# Changing a minibinder against the immunity protein Imm1

The target was Imm1 from Kribbella: MNFTARAYYLHEHDENPVEIRTSDDVRGLLDAMLTQPKDSSIVTLYVAERPKLDIGGADHELRIGVLADRKVGSVSFISGKDRHYAKGVADPDPIRYQYAGHLDLFPADSLVELDVLLTVAADFLASGAERLPQGAQWSPWPTEPLDEDEGGWF

The starting design was a 65-residue minibinder: MVEVLDARVYRVRVFRSGRIEVLVRTLDDRLITLPLRGKLLSRRGDEILIRADDGREILIRIRRR

Here is the predicted structure of the unmutated complex.
Amino acid sequence: MNFTARAYYLHEHDENPVEIRTSDDVRGLLDAMLTQPKDSSIVTLYVAERPKLDIGGADHELRIGVLADRKVGSVSFISGKDRHYAKGVADPDPIRYQYAGHLDLFPADSLVELDVLLTVAADFLASGAERLPQGAQWSPWPTEPLDEDEGGWF
Amino acid sequence: MVEVLDARVYRVRVFRSGRIEVLVRTLDDRLITLPLRGKLLSRRGDEILIRADDGREILIRIRRR
């Protein structure tokens, strides 16, 4: 079965997402993310063929952040009841990614090599988001807020 | 038609393009993403009201659990 992922990292993608159908397309996406400025450093992917929930939402999500200057990044996966991130090298602080003025924080220990991001994204596509993608050591998303701000997830 | 969603809210983002990203956990413990196009009509107290471009209104009642 061949799946299509739709990827969003620029404003124009809201109406015309990047379509990802092959492993070459996955590689092209990561190459494109390596050329993005810091305020466009995270991409969100959905598998088009998965049925929508009753309220029109998706039951899955893959997010990939790229620190282009360091050639590393982070990845998170949502499925069912669970949210996971790929565990990697620890930084002192949570990792900061941005899209259109919105900050995405990832756990401080979430930095992985680009090859991990490539492998995870390729398996996400190949599996149709049916399960945790292969290629990473997955940890549950932390239950505590990633920074000390009282604002929460809003 | 108003769709009502009781959920713990993790993310609500409004973009200049009209895109809205919503990540919530429903009372039955499911994580749901709602990539919508529309407008945020109001955000007050424990409620968020969104008008989607397809004409739906979505009322999120924020639960703390």

The site on Imm1 took in strand residues such as Tyr46, Arg63, Ile78 and Asp104, and a helical patch with His11, Asp14 and Glu15. Loops supplied Leu53 to Asp59, Gly80, Lys81, Trp153 and Phe154. All structures and outcomes here were computed, with no affinity measurement behind them.

Each step changed the best design so far, called the parent sequence. The first parent had no reliably predicted position on the target.

1. Val14Glu ranked about level with the start and was not kept. With either a hydrophobic or an acidic side chain at this spot in its first strand, the binder could not be placed with confidence.

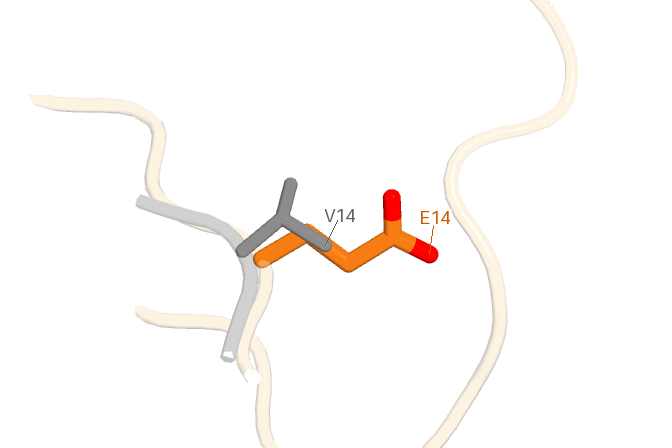
Val14Glu, with no target residue near enough to draw; close-ups show old side chains in gray, new ones in orange and target residues in blue. These views use one predicted model apiece and draw its polar contacts as dashes; some don't hold up in repeat predictions, and the text doesn't count them.

2. Thr33Ile brought a predicted gain and entered the parent sequence. The binder now had a defined pose, in which Ile33, on its third strand, made a backbone hydrogen bond with target Ala58 and rested against His60, Glu61 and Ile78. Threonine has the same backbone groups, so the larger, nonpolar side chain probably helped seat the strand.

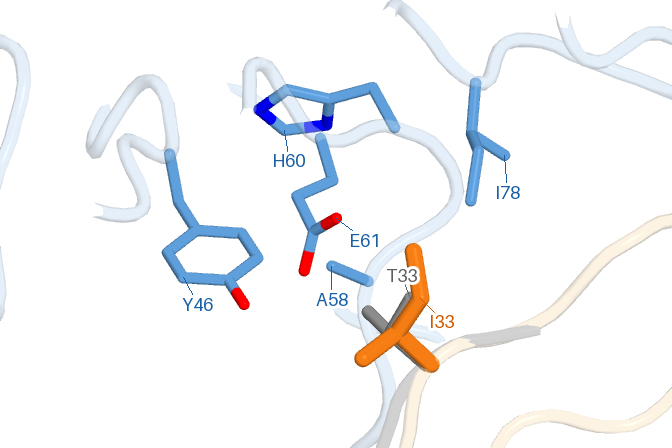
Thr33Ile among target Tyr46, Ala58, His60, Glu61 and Ile78.

3. Tyr10Phe/Arg11Met/Asp29Glu ranked worse and was dropped. In the parent, Tyr10 had no lasting contact, Arg11 lay near target Arg63 and Arg83, and Asp29 leaned on target Lys81. Removing a positive charge beside others might have eased repulsion, yet the pose became uncertain, and no single change could be blamed.

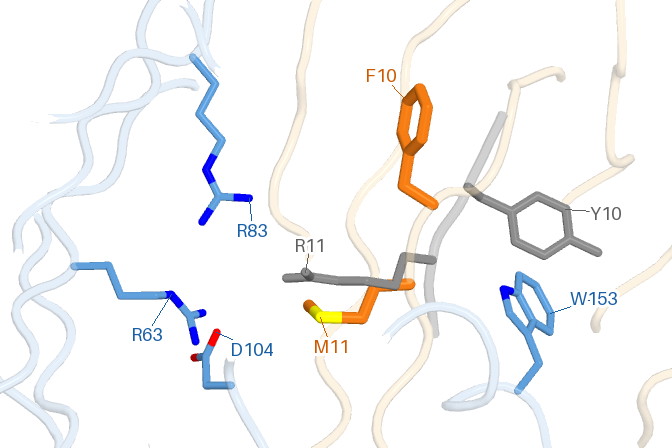
Arg11Met and Tyr10Phe with target Arg63, Arg83, Asp104 and Trp153.

4. Glu3Tyr/Val12Ala/Leu36Tyr left predicted affinity about unchanged, so the parent stayed. Where Val12 had grazed target Gly152 and Trp153, Ala12 lay against Phe154 and formed a backbone hydrogen bond with it. Binder Tyr36 bonded to the backbone of target Ile55, while position 3 lost its faint touch there. The new contacts brought no net benefit.

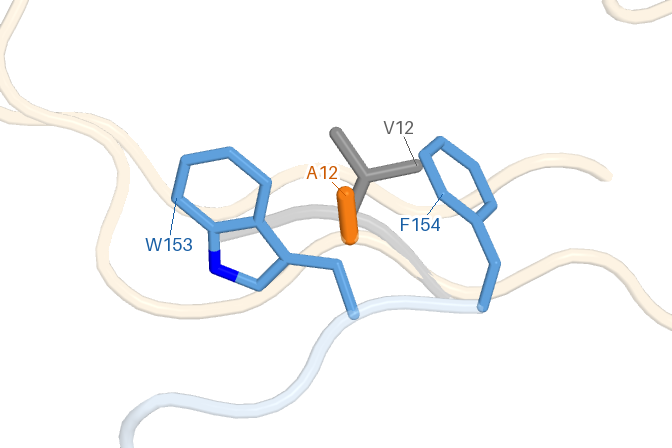
Val12Ala beside target Trp153 and Phe154.

5. Arg16Ala/Ile33Ala/Leu34Pro gave a large predicted loss and was discarded. Binder Arg16 had only brushed target His11, but Ile33 had fitted against target His60, Glu61 and Ile78, and Leu34 against Ile55. Alanine offers little packing surface and proline disrupts strands, which may together explain why no reliable pose remained.

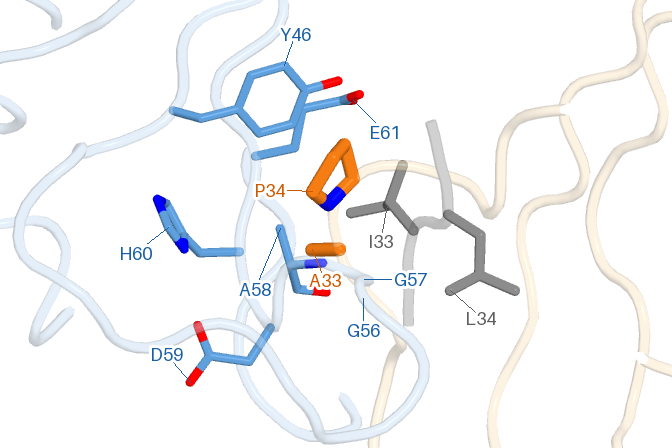
Ile33Ala and Leu34Pro laid onto the parent's pose, near target Tyr46 and Gly56 through Glu61.

6. Arg25Met/Leu34Asp/Arg37Gln scored far below the parent. The binder gave up the side chains that had hydrogen-bonded to the backbone of target Lys81, covered Ile55 and formed a salt bridge with Glu15, respectively. Its placement became doubtful, plausibly because separate holds were weakened at once.

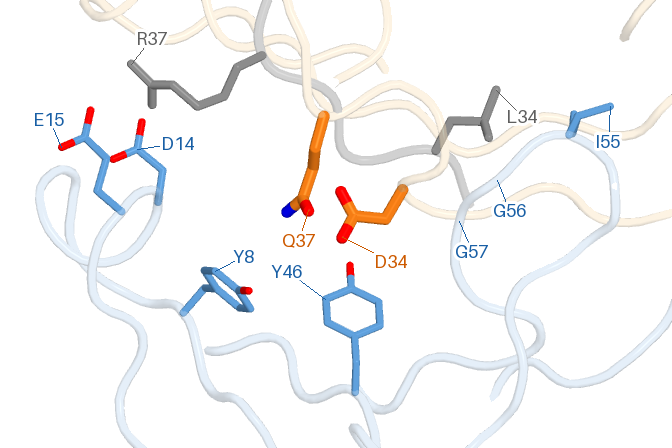
Leu34Asp and Arg37Gln with target Asp14, Glu15 and Ile55.

7. With Arg25Ile/Asp29Gly/Leu31Ile, predicted affinity fell. All the old side chains had met target Lys81, and binder Leu31 had also lain across Ile78, Asp82 and Arg83 while pairing its backbone with Gly80. Isoleucine branches closer to the backbone than leucine and cannot replace arginine's hydrogen bond; either could have unsettled the pose.

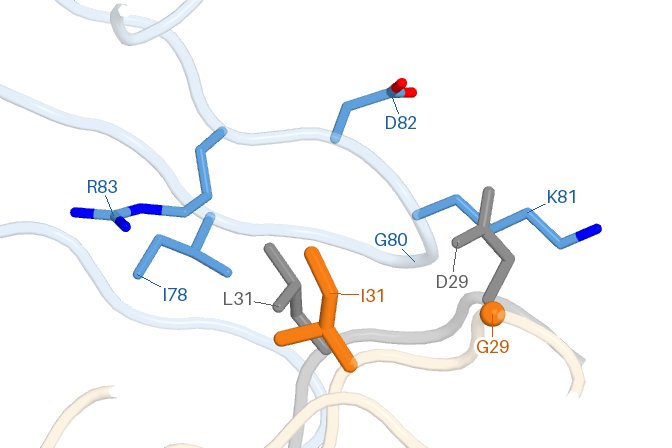
Leu31Ile and Asp29Gly near target Ile78 and Gly80 through Arg83.

8. Leu36Tyr alone ranked worse. The leucine, in the binder's third strand, had made no steady contact, and the tyrosine variant could not be placed reliably. The contacts did not explain this loss.

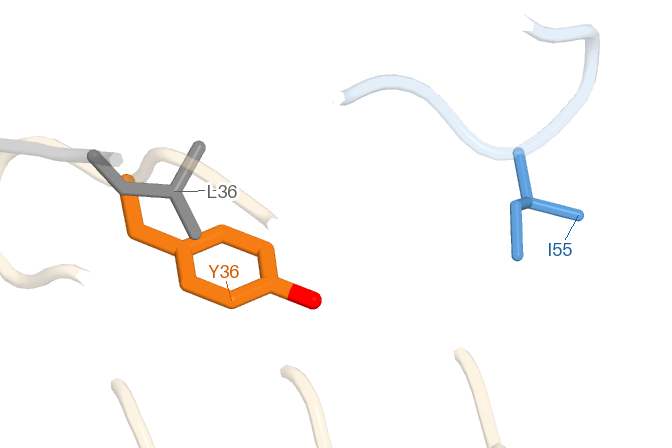
Leu36Tyr beside target Ile55.

9. Arg13Leu/Glu21Ala/Ile33Gln was expected to be a weaker binder. It removed the salt bridges from binder Arg13 to target Asp104 and from binder Glu21 to target Arg63, and put a polar amide where isoleucine had packed. Any of these might have cost it a dependable pose.

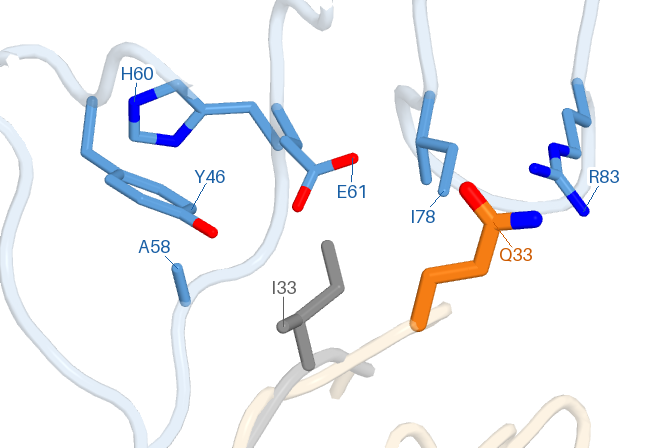
Ile33Gln laid onto the parent's pose, with target Ala58, His60, Glu61 and Ile78.

10. Ile32Leu made no clear difference to the ranking and was not adopted. This third-strand position still met target Leu53 and now reached Gly57, while binder Arg19 lost its hydrogen bond to target Tyr99. Either hydrophobic shape seemed acceptable.

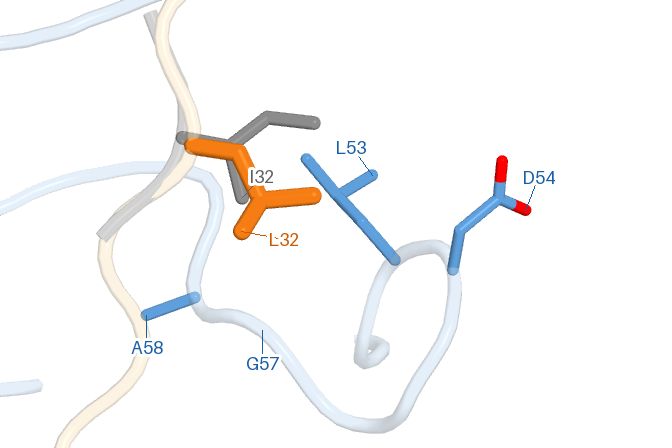
Ile32Leu with target Leu53, Asp54, Gly57 and Ala58.

11. Arg11Ala/Arg19Val/Ile58Val produced a predicted loss. Binder Arg11 had sat near like charges, and binder Ile58 had no regular partner. Arg19, in the second strand, had formed a salt bridge with target Asp14 and a hydrogen bond with Tyr99. Valine can make neither, a plausible but unisolated reason for the uncertain pose.

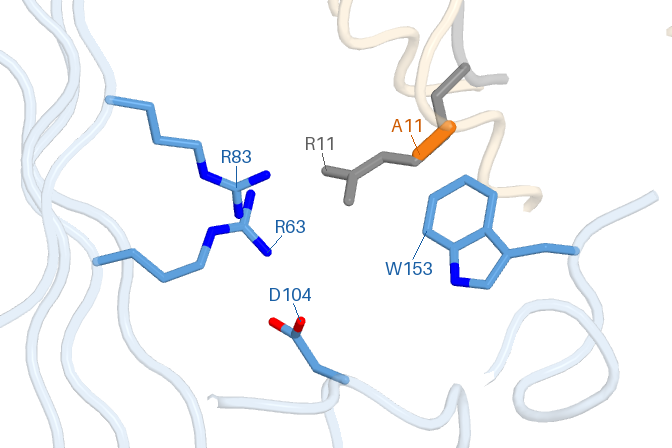
Arg11Ala near target Arg63, Arg83, Asp104 and Trp153.

12. Arg13Leu by itself scored below the parent. This first-strand arginine had lain along target His102, bonded to the backbone of Leu103 and paired with Asp104. Leucine left no convincing pose, suggesting that those polar contacts outweighed any repulsion from nearby target Arg63.

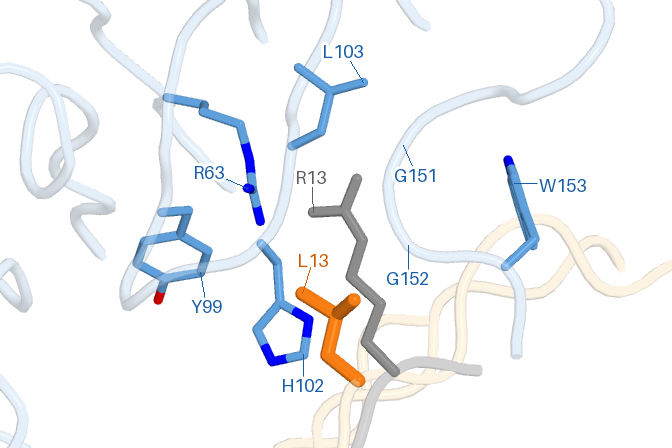
Arg13Leu with target Arg63, Tyr99, His102 and Leu103.

13. Leu34Asn ranked about the same, and the parent was retained. Packing against target Ile55 gave way to a light touch on Gly57. Leucine thus seemed dispensable here, and its removal alone was unlikely to account for steps 5 and 6.

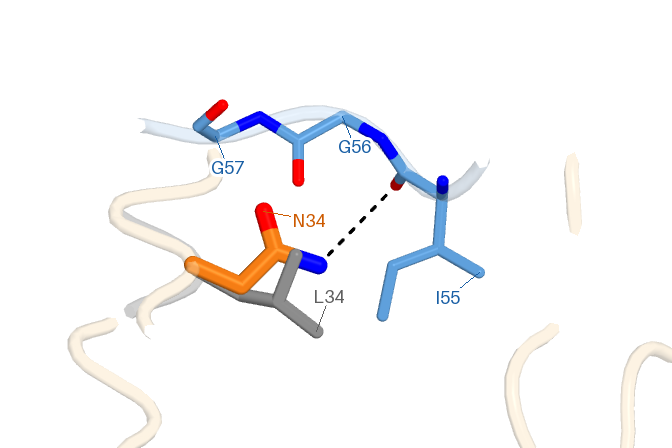
Leu34Asn beside target Ile55, Gly56 and Gly57.

14. Arg16Lys lowered predicted affinity. The arginine, in a binder loop, had only skimmed target His11, and lysine preserved its charge, yet the pose became unreliable. So slight a contact offered no clear explanation.

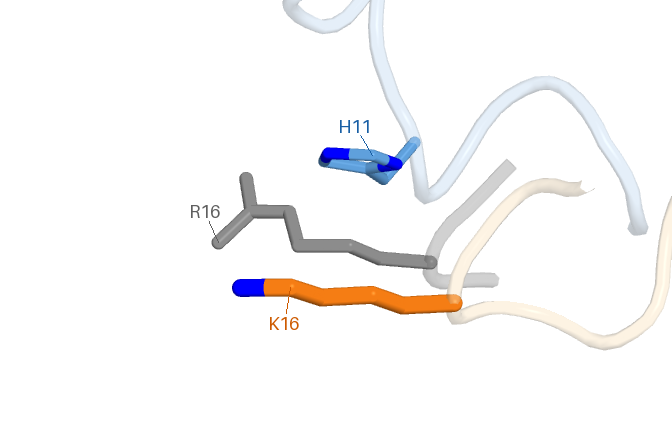
Arg16Lys beside target His11.

15. Ile33Val/Leu36Ile/Gly45Pro ranked worse. Of the replaced binder residues, only Ile33 had consistently touched the target. The shorter valine may have fitted less well against target His60, Glu61 and Ile78, but the pose was uncertain, and the other changes, including the loop proline, could have contributed.

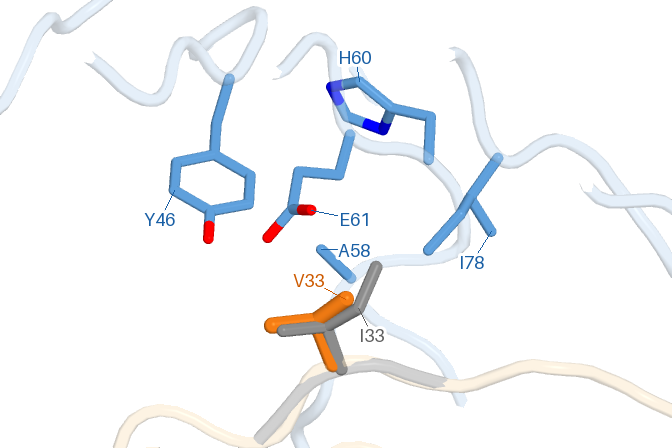
Ile33Val among target Tyr46, Ala58, His60, Glu61 and Ile78.

16. Val12Leu/Arg25Tyr/Ile58Leu was expected to bind more weakly. It added bulk near target Trp153, replaced the arginine that had bonded to the backbone of target Lys81, and altered a fifth-strand position with no steady contact. No trustworthy pose emerged, and the effects could not be separated.

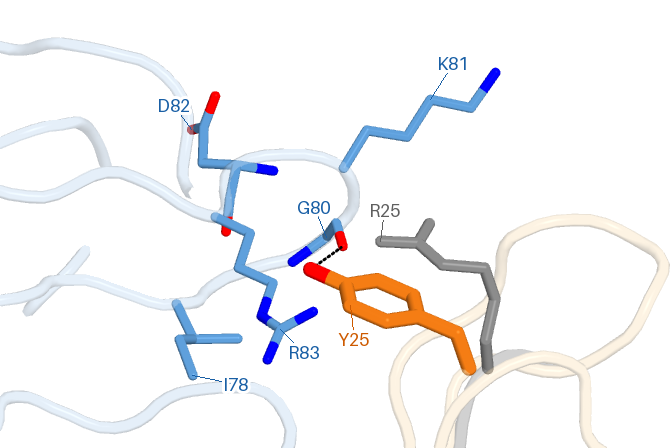
Arg25Tyr near target Ile78 and Gly80 through Arg83.

17. Val12Ala/Pro35Met/Arg37Lys gave a large predicted gain and became the parent sequence. Binder Ala12 nestled against target Trp153 and Phe154. Where proline had scarcely reached target Gly57, Met35 lay against Tyr46, Gly57 and Ala58. Lys37 preserved the salt bridge to target Glu15, and binder Glu21 gained a hydrogen bond to target Tyr46. A flexible hydrophobic residue probably suited the third strand better than proline, although that change was never tried alone.

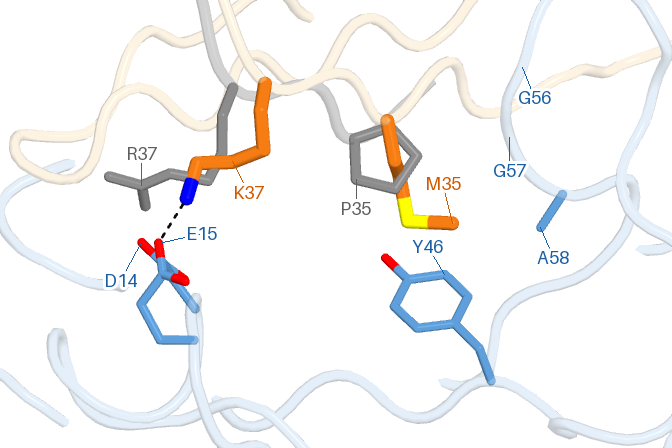
Pro35Met and Arg37Lys with target Glu15, Tyr46, Gly57 and Ala58.

18. Arg30Asp scored level with the new parent and was not kept. The third-strand arginine had lightly touched target Asp59 and Gly80, whereas aspartate formed a salt bridge with Lys81. Binder Asp28 gained a backbone hydrogen bond to that lysine, but Glu21 lost its bond to target Tyr46, perhaps an even trade.

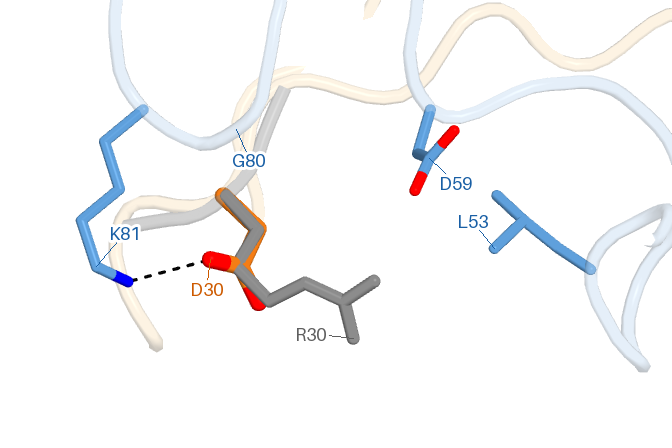
Arg30Asp with target Leu53, Asp59, Gly80 and Lys81.

19. With Ser17Thr/Asp29Gly/Leu36Tyr, predicted affinity rose, and the changes were kept. In a binder loop, Thr17 retained serine's hydrogen bond to target Asp14 and added packing against His11, plausibly through its extra methyl group. Gly29, like the aspartate, only grazed target Lys81. Tyr36 replaced faint contacts with a hydrogen bond to the backbone of target Ile55. Elsewhere, binder Glu3, Arg16 and Asp28 gained contacts with target Ile55, His11 and Lys81, while binder Leu5, Val9 and Glu21 lost theirs with target Ile55, Trp153 and Tyr46. No one change could claim the credit.

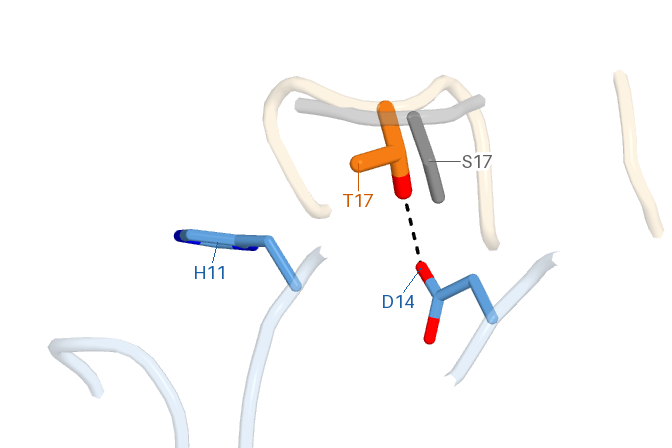
Ser17Thr beside target His11 and Asp14.

The design from step 19 was the best overall, ranking far better than the start with a confidently predicted interface. It carried Val12Ala/Ser17Thr/Asp29Gly/Thr33Ile/Pro35Met/Leu36Tyr/Arg37Lys.

Its sequence was: MVEVLDARVYRARVFRTGRIEVLVRTLDGRLIILMYKGKLLSRRGDEILIRADDGREILIRIRRR

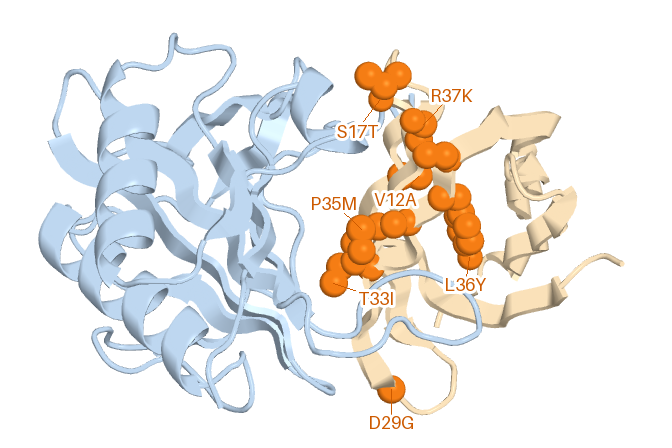
The final complex, with the target in pale blue, the binder in pale orange and side chains that differ from the start as orange spheres.

Against this target, the predictions favored a binder whose third strand made backbone hydrogen bonds with target Ala58 and Gly80 and carried hydrophobic side chains: Leu31 and Ile33 against target Ile78, and Met35 against target Tyr46. Isoleucine at 33 had the clearest support, having helped on its own. A small residue at binder position 12 fitted beside target Trp153 and Phe154. Binder Tyr36 depended on context, ranking worse alone and showing its hydrogen bond only in designs that also carried Ala12.

Around that core, the predictions favored complementary polar groups: binder Arg13 with target Asp104, Thr17 and Arg19 with target Asp14, Glu21 with target Arg63, a positive residue at 37 with target Glu15, and Arg25 with the backbone of target Lys81. They argued directly against leucine at binder position 13 and lysine at 16. Less firmly, because the changes came in groups, they argued against smaller or polar residues at 33, proline or aspartate at 34, and replacing Arg11, Arg19 or Arg25.